# Reading a nanobody interface, one swap at a time

The target is the carbohydrate kinase FGGY C-terminal domain-containing protein from Paenibacillus sp. N3.4.

Target sequence: MSLEWFKENFLGDYTYSQINVELQKKTIPNELIFLPYITGVNAPDYHADANGVFYGIKMKHDKFDLTLAIMEGVVHLLKKNMMCLEEIGVKAEMIISTGGGARSELWSQMKSDITAYIVAIPENEEAACLGAAMIGAVSEGLFASYEDAVQQCVVIKQKFIPRHPDRYQKKHKLFNRLFDQILPVYDYDAGNEILLKTGE

Starting nanobody, numbered sequentially along the chain: QVQLVESGGGLVQPGGRLRLSCAASGFTSFIHLRQWYRQSPGTERELVAAILSLLGITDYGDSVKGRFTISRDNAKTTVYLEMNSLKPEDTATYYCSAGNIPGVYWGRGTQVTVSS

In silico complex, binder last:
């Protein structure tokens, strides 16, 4: 996970709670973009030789600006992946967020604002997994309505609703452009590696 | 072509009520979220209310909770904002929005003026 990697390597003894305090001092969104290729297979734009990238670093930026960029970049990639799911016919109305990222209110509100979805934190993570399956079952007619499925399966502890989606639209477009434009650079680099190996 | 058309704005006295409507047309992608925002001159747009299109789950901005109600009519692809106990502070241009995965789309807005 990109944030865990960054914390372990660059944030020293800071706890996540201490990091959150420092991030609240920053202007959001910041001007940095992080392309999070380091840690995972990203289904919509799979590319085996992709690497992580920070774009737009300036002398004024510190480690917490880089931390914000990682958090935003992960969510921009989430939005990009959600667009691909919608293209194949997946309908979603809500993001159910669990685990460590769900504990950060800043990150959860950022997820909501960037994706334009309600982000819900479930009371019980097991019920949330079952609830996601039940939303799919409503689409196949197994429940009378989505309200009925949610009422039976998922107790929502907290919701984050979009409040400032305009703040991120321009940056999301730039993220997507960088995401696409970096692929030829990876191809060029891989092609040069092949040529150097073979002498051809 | 994508359109969001607000209606129902106007001049009303303090303590009065209005009902705003927003009809959506021309969307080819699933609309998962409908919202109302408002903006006074010199300020950022402020969230007023939100409703999920299928699930019907609602939420509200703090300044309007208990006074405003958002609702939807999926057959007409229309959302409503029932505004009660209006205050001069509610004076603003009210915009509806529709969220799908590519982004957020905005109506042209309707003026609400609360004045004695």
């Amino acid at each position: 996970m990109s944030l865990e990697w960054f914390k372990e390597n660059f944030l020293g003894d800071y706890t996540y709670s201490q990091i959150n305090v420092e991030l609240q001092k920053k202007t959001i969104p910041n001007e940095l973009i992080f392309l999070p290729y380091i840690t995972g297979v990203n289904a919509p734009d799979y590319h085996a030789d992709a690497n992580g990238v920070f774009y737009g670093i300036k002398m004024k930026h510190d480690k917490f600006d880089l931390t914000l960029a990682i958090m935003e970049g992960v969510v921009h990639l989430l939005k990009k992946n959600m667009m691909c799911l919608e293209e194949i016919g997946v309908k979603a109305e809500m993001i159910i967020s669990t685990g460590g990222g769900a504990r950060s209110e800043l990150w959860s509100q950022m997820k909501s604002d960037i994706t334009a979805y309600i982000v819900a934190i479930p009371e019980n993570e097991e019920a949330a997994c079952l609830g996601a399956a039940m939303i799919g079952a409503v689409s196949e007619g197994l429940f009378a309505s989505y309200e009925d499925a949610v009422q039976q399966c998922v107790v929502i502890k907290q919701k984050f609703i979009p409040r400032h989606p305009d703040r991120y639209q321009k940056k999301h477009k730039l993220f997507n452009r960088l995401f696409d434009q970096i692929l030829p650079v990876y191809d060029y680099d891989a092609g040069n590696e092949i040529l150097l190996k073979t002498g051809e | 072509q994508v359109q969001l058309v607000e209606s129902g704005g106007g001049l009303v006295q303090p303590g009065g009520r209005l009902r705003l409507s927003c009809a959506a047309s021309g969307f080819t992608s699933f609309i998962h979220l409908r919202q109302w925002y408002r903006q006074s001159p010199g300020t950022e747009r402020e969230l007023v209310a939100a409703i999920l299109s299928l699930l019907g789950i609602t939420d509200y901005g703090d300044s309007v909770k208990g006074r405003f109600t958002i609702s939807r009519d999926n057959a007409k692809t229309t959302v409503y904002l029932e505004m009660n106990s209006l205050k001069p502070e509610d004076t603003a241009t009210y915009y509806c929005s529709a969220g799908n995965i590519p982004g957020v789309y905005w109506g042209r807005g309707t003026q609400v003026t609360v004045s004695s």

Nothing here was measured at the bench: the structures and the outcomes alike are computed.

## Step 1: F30Y and T58K

The starting design is the first incumbent. In its CDR1, F30 lies against K91 and E93 of the target. In CDR2, T58 makes a hydrogen bond to K159 through its backbone. What happens when F30 becomes tyrosine and T58 becomes lysine?

Prediction: the pair is expected to bind about as well as the incumbent, which stays in place. Y30 keeps both neighbors and adds a hydrogen bond to E93, plus one from its backbone to E86. K58 only grazes K159 and loses the backbone bond, perhaps because two positive charges have little reason to sit close.

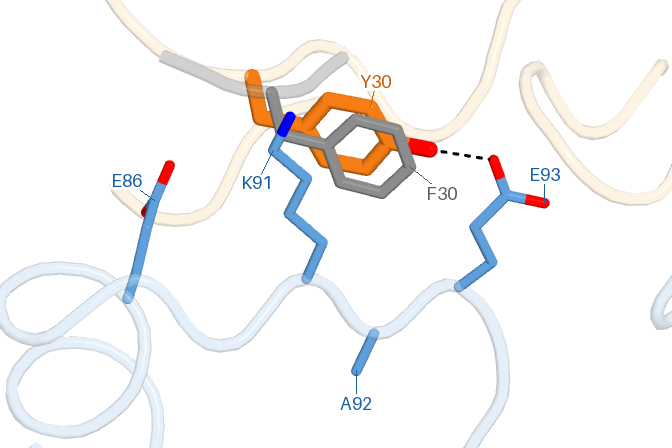
Close-up of F30Y, with the old side chain in gray, the new one in orange and target residues E86, K91, A92 and E93 in blue. Here and below, any dashes link polar atoms that lie close in one sampled model; only those that persist from model to model count as bonds in the text.

## Step 2: L33Y and L55M

L33, in CDR1, rests on the target's I118 and P162. L55, in CDR2, touches E93 and also bonds to it through its backbone. Does a larger, partly polar ring at 33 help, alongside a flexible methionine at 55?

Prediction: no real change in modelled binding, so the incumbent stays. Y33 touches A116 and P162 rather than I118, while M55 keeps E93 and reaches M94 and E147. Elsewhere, H32 gains a hydrogen bond to E86 but no longer lies against E93, L54 reaches A92, I101 gains a backbone bond to K79, and F30 drops away from K91 and E93. Gains and losses seem roughly to cancel.

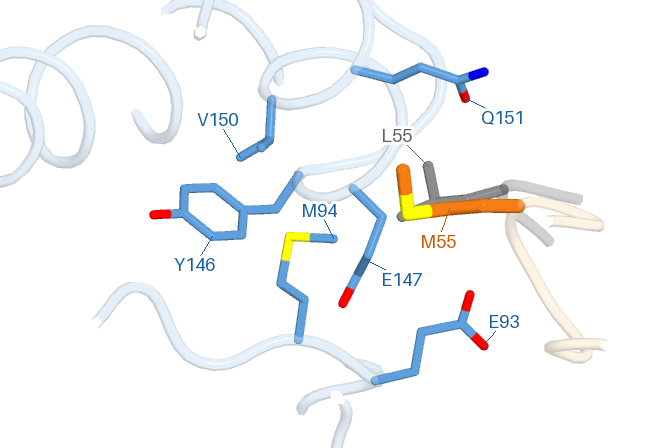
Close-up of L55M beside target residues E93, M94, Y146, E147, V150 and Q151.

## Step 3: L55F and G103I

The incumbent still has L55 against E93. G103, in CDR3, has only a marginal contact with the target's Q169. Can this interface take an aromatic ring at 55 and a branched side chain where there was none?

Prediction: this version is expected to be a far weaker binder, and the incumbent stays. The model finds no placement it trusts, so there are no new contacts to interpret. Both swaps add bulk, which may be the trouble, but nothing here shows which one matters.

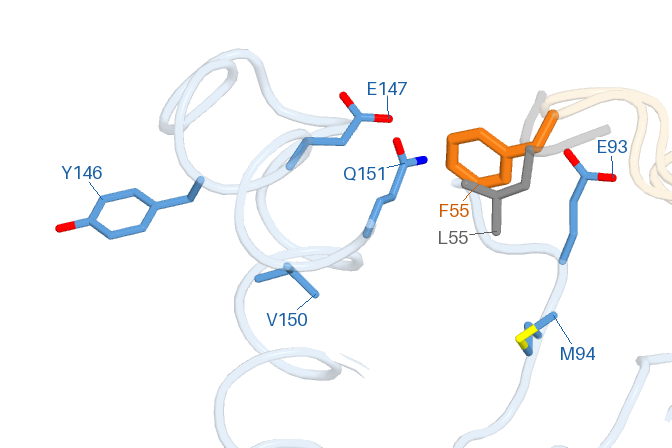
Close-up of L55F with target residues E93, M94, Y146, E147, V150 and Q151.

## Step 4: S29D

S29 sits in CDR1 at the rim of the interface, just brushing the target's E86. What does a negative charge do there?

Prediction: the modelled interaction is essentially unchanged, and the incumbent stays. D29 has no lasting contact with the target. Like charges repel, so an aspartate would hardly settle beside E86, but S29 contributed so little that there was not much to lose.

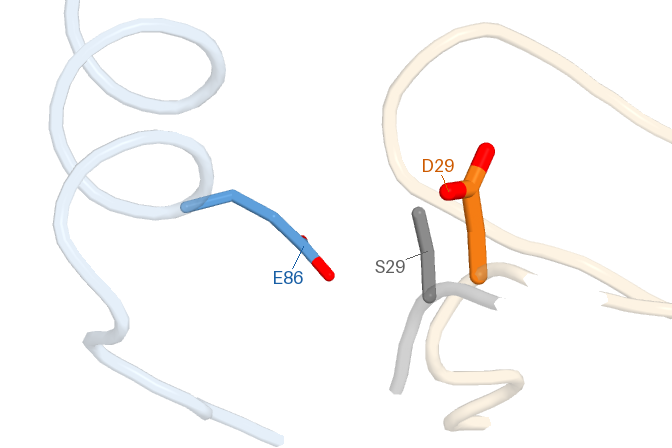
Close-up of S29D and target residue E86.

## Step 5: H32D, Q35E, L54F and D59I

Four positions move together. H32, in CDR1, touches E93 and Y117, and its side chain bonds to the backbone of A116. The side chain of Q35 bonds to the backbone of P162. In CDR2, L54 touches E93 and bonds to it through its backbone, and D59 lies on I161. Can the design absorb two new acids, a new ring and a new aliphatic side chain at once?

Prediction: a far weaker binder is expected, and the incumbent stays. Again the model offers no trustworthy pose. An acid at 32, next to E93, would plausibly be repelled, but with four swaps together no single one can be blamed.

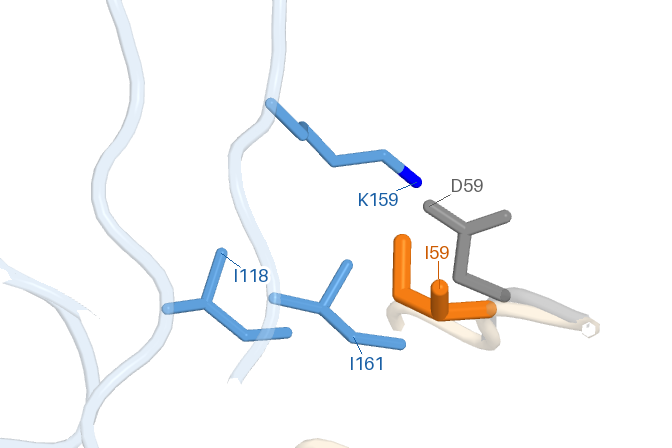
Close-up of D59I, laid onto the earlier design's pose, with target residues I118, K159 and I161.

## Step 6: F30Y and L55Y

Tyrosine returns at 30, where F30 lies on K91 and E93, and this time it is paired with tyrosine at 55, where L55 holds E93 by packing and by a backbone bond. Is a second ring in CDR2 any use?

Prediction: about level with the incumbent, which stays. Y30 keeps K91 but not E93. Y55 gives up both of its E93 contacts and lies against S145 and E147 instead, and L33 loses I118. One set of contacts seems to have been traded for another. A large ring at 55 can evidently be accommodated, which makes G103I a stronger suspect in step 3, though phenylalanine and tyrosine are not the same.

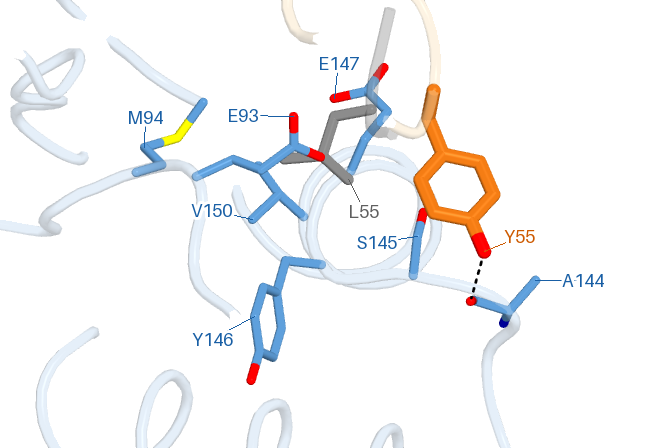
Close-up of L55Y with target residues E93, M94, A144, S145, Y146, E147 and V150.

## Step 7: S29A and P102G

Both positions are peripheral: S29 brushes E86, and P102, in CDR3, brushes K79 and M83. Does trimming them to alanine and glycine cost anything?

Prediction: hardly any difference in modelled binding, and the incumbent stays. A29 still brushes E86, and G102 still brushes K79 but not M83. Side chains that do so little at the interface are probably easy to shorten.

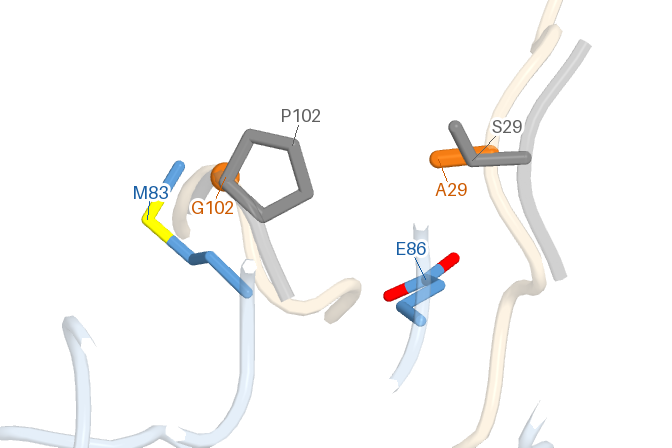
Close-up of S29A and P102G near target residues M83 and E86.

## Step 8: L33W and G103S

L33 rests on I118 and P162, and G103 barely meets Q169. What if the leucine becomes tryptophan, the largest side chain, and the glycine becomes serine?

Prediction: the modelled interaction gets much weaker, and the incumbent stays. No reliable pose emerges. Tryptophan may simply be too big for the space leucine fills, but G103 has changed too, as it did in step 3, and the two effects cannot be told apart.

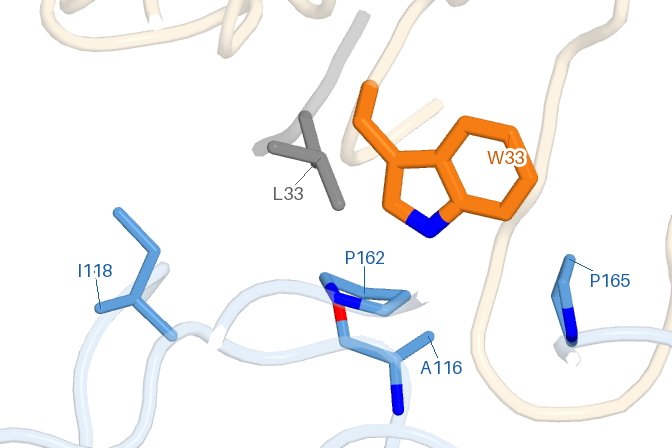
Close-up of L33W with target residues A116, I118, P162 and P165.

## Step 9: I101L and V104T

In CDR3, I101 nestles among the target's M82, M83, E86 and Y117, while V104 lies on P165. Both swaps are modest in size: one hydrophobic residue for another, and a methyl group for a hydroxyl. Do such small changes register?

Prediction: yes, a stronger binder is expected, and this design becomes the new incumbent. L101 keeps all four neighbors and adds a backbone hydrogen bond to K79. T104 stays on P165. A salt bridge between the binder's E44 and the target's R167 disappears. Leucine remains a good hydrophobic match for the two methionines, but the pair was not separated, so the gain belongs to both.

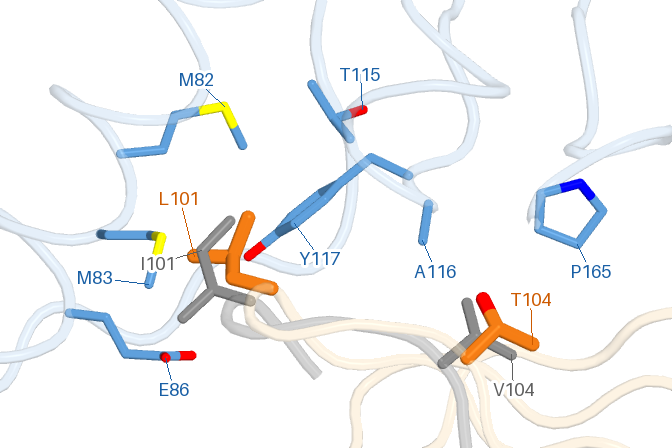
Close-up of I101L and V104T with target residues M82, M83, E86, T115, A116, Y117 and P165.

## Step 10: L52T

L52, in CDR2, touches both E93 and I118, one charged neighbor and one greasy one. Which matters more when leucine gives way to the smaller, polar threonine?

Prediction: the modelled interaction gets stronger, and L52T joins the incumbent. T52 still touches both residues and now also hydrogen-bonds to E93, while F30 loses its own contact with E93. A hydroxyl probably suits a charged neighbor better than a purely hydrophobic side chain does. As the only swap in this step, it can take the credit.

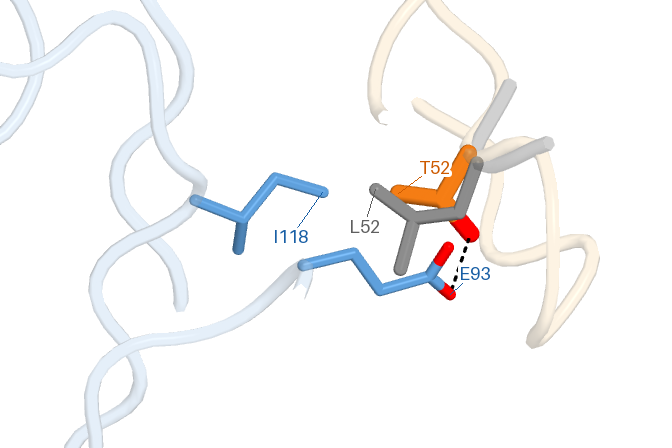
Close-up of L52T between target residues E93 and I118.

## Step 11: L54R and G99N

L54 touches E93 and bonds to it through its backbone. G99, in CDR3, has no lasting contact with the target. What do a positive charge at 54 and an amide side chain at 99 bring?

Prediction: a stronger binder is expected, and both swaps are carried forward. R54 repeats the contacts of L54. N99 now touches A116 and bonds to its backbone through the side chain. F30 regains E93, while H32 no longer packs against A116, Y37 leaves P165 and T52 leaves I118. Glycine has no side chain to offer, so the new contacts of N99 are a plausible source of the gain, but L54R arrived with it and may share in it.

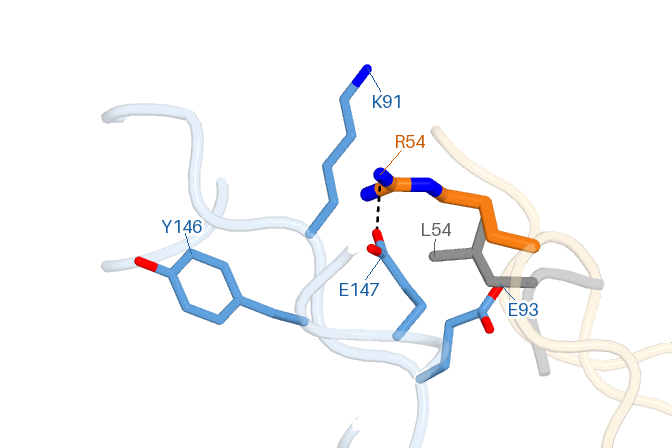
Close-up of L54R with target residues K91, E93, Y146 and E147.

## Step 12: F30P, H32F, S53V and P102R

F30 lies on K91 and E93. H32 touches E93 and Y117, and its side chain bonds to Y117 and to the backbone of A116. S53 makes a backbone bond to E93, and P102 has no lasting contact. Would a new arginine at 102 make up for whatever the other three swaps change?

Prediction: no, a far weaker binder is expected, and the incumbent stays. R102 does form a salt bridge with E86 and touches M83. But P30 merely skims E86, V53 merely skims E93, and F32 touches E93, A116 and Y117 without any hydrogen bond. T52 and I57 move onto I118, while T52 leaves E93, L33 leaves I118 and Q35 stops packing on P162. Phenylalanine's side chain cannot replace histidine's hydrogen bonds, which may be part of the loss, though four swaps are mixed here.

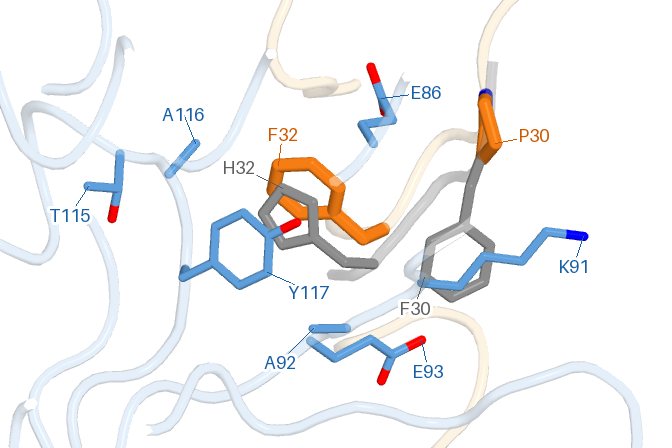
Close-up of F30P and H32F with target residues E86, K91, A92, E93, T115, A116 and Y117.

## Step 13: L33F and R54D

L33 rests on I118 and P162. R54 touches E93 and bonds to it through its backbone. Now 33 gains a ring and 54 reverses its charge. Which way does the balance tip?

Prediction: the modelled interaction gets weaker, and the incumbent stays. F33 touches more of the target: A116, Y117, I118, I161 and P162. D54 keeps the old contacts but sets a negative charge close to the negative E93. Around them, H32 trades its packing on E93 for a hydrogen bond to E86, T52 and I57 reach I118, Q35 stops packing on P162, and Y37 loses its bond to that residue's backbone. Repulsion at 54 is a likely contributor, though L33F is not cleared.

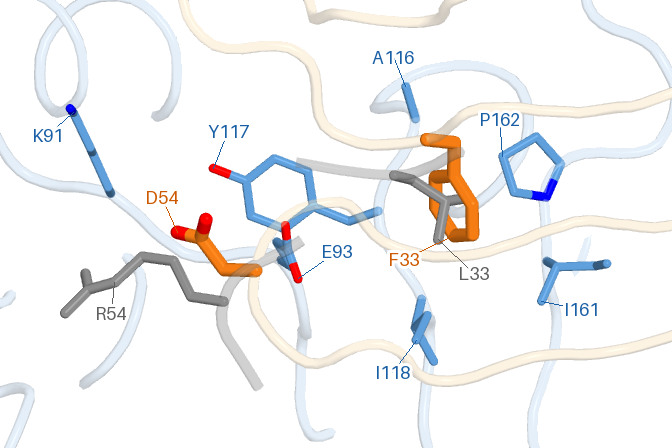
Close-up of L33F and R54D with target residues K91, E93, A116, Y117, I118, I161 and P162.

## Step 14: F30S and T52V

F30 still lies on K91 and E93, and T52 touches E93 and hydrogen-bonds to it. Serine is much smaller than phenylalanine, and valine has about the shape of threonine without the hydroxyl. Does either difference count?

Prediction: a weaker binder is expected, and the incumbent stays. S30 has no lasting contact. V52 touches E93 and I118 but has lost the hydrogen bond. R54 gains a salt bridge with E93 and L55 packs there, while H32 stops packing on E93, S53 loses its backbone bond to it, and Q35 stops packing on P162. Losing the hydroxyl beside E93 fits step 10, but F30S may be just as responsible.

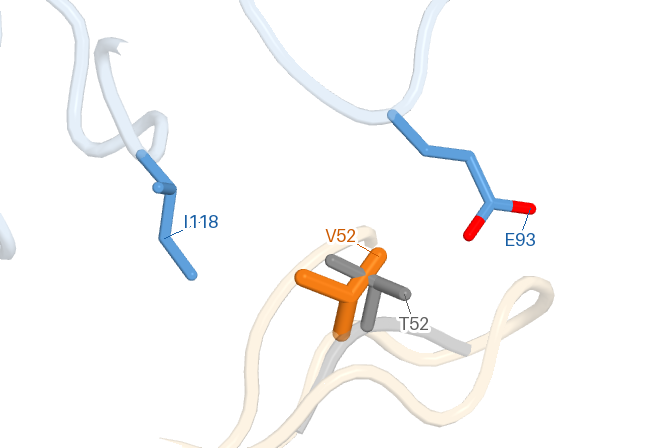
Close-up of T52V with target residues E93 and I118.

## Step 15: S53V and D59N

S53 bonds to E93 through its backbone, and D59 lies on I161. Does it matter that one loses its hydroxyl and the other its charge?

Prediction: the two designs come out nearly even, and the incumbent stays. V53 keeps the backbone bond, N59 stays on I161, and T52 loses its hydrogen bond to E93. A backbone bond does not use the side chain, which may be why valine is tolerated.

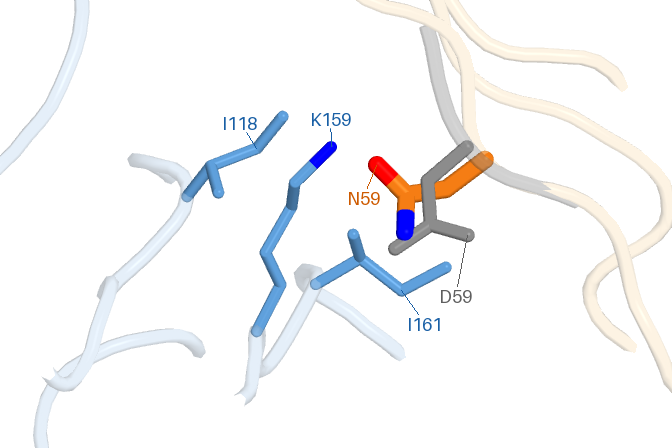
Close-up of D59N with target residues I118, K159 and I161.

## Step 16: F30R, S53V, I57V and N100T

F30 touches K91 and E93, S53 bonds to E93 through its backbone, I57 lies on M94, and N100 has no lasting contact. What changes when 30 becomes a long, positively charged side chain and the other three change modestly?

Prediction: a stronger binder is expected, and this design becomes the incumbent. R30 forms a salt bridge with E86, stays on K91, and hydrogen-bonds to Y117 and to the backbone of A92. V53 only skims E93, V57 stays on M94, and T100 still has no lasting contact. L55 now packs on E93 and W106 on P165, while T52 loses its hydrogen bond to E93 and R54 its packing there. Opposite charges at R30 and E86 are the likeliest reason, though the four swaps were not tested apart.

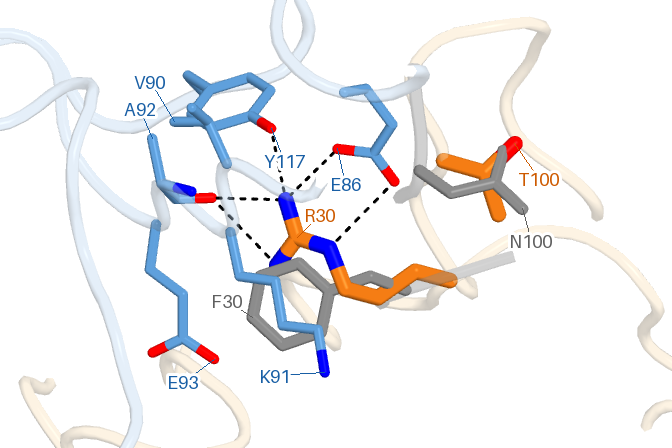
Close-up of F30R and N100T with target residues E86, V90, K91, A92, E93 and Y117.

## The design that results

The incumbent after step 16 is the best of the series, and is expected to be a far stronger binder than the starting design.

Best design: QVQLVESGGGLVQPGGRLRLSCAASGFTSRIHLRQWYRQSPGTERELVAAITVRLGVTDYGDSVKGRFTISRDNAKTTVYLEMNSLKPEDTATYYCSANTLPGTYWGRGTQVTVSS

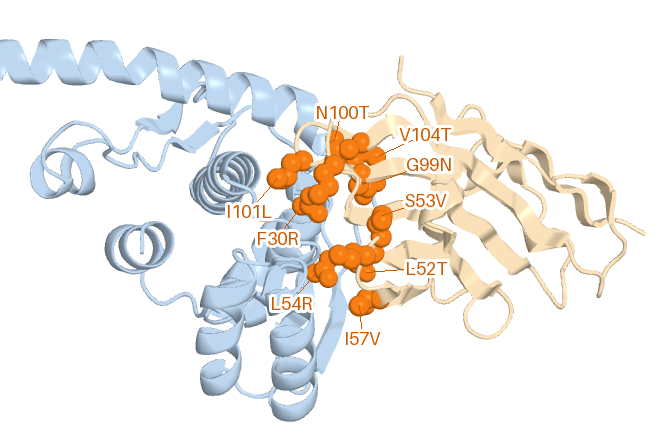
The whole complex, with the target in pale blue, the binder in pale orange and the side chains that differ from the start as orange spheres.

## What this target wants from a binder

The predictions favor answering the acidic residues E86 and E93 with positive or polar side chains. At 30, arginine appears in a stronger design, tyrosine only holds level, and serine and proline appear in weaker ones. At 52, threonine beats leucine on its own. At 54, arginine is in a favored design and aspartate in a weaker one. Acids facing E93 look best avoided, although one at the rim, at 29, makes no difference.

The hydrophobic surfaces call for side chains of the right size. Leucine at 33 suits I118 and P162: tyrosine holds level, while phenylalanine and tryptophan appear only in weaker designs, each with a second swap. Leucine at 101 suits M82, M83 and Y117. Position 55 accepts methionine or tyrosine without gain.

Some positions earn their place through hydrogen bonds to the target's backbone: H32 and N99 to A116, and Q35 to P162. Replacements for H32 and Q35 appear only in much weaker designs, always among several swaps, so keeping both is the cautious choice. So is keeping G103, since both designs that changed it lost their pose. Positions 29 and 59 tolerate some change, but it brings no predicted benefit.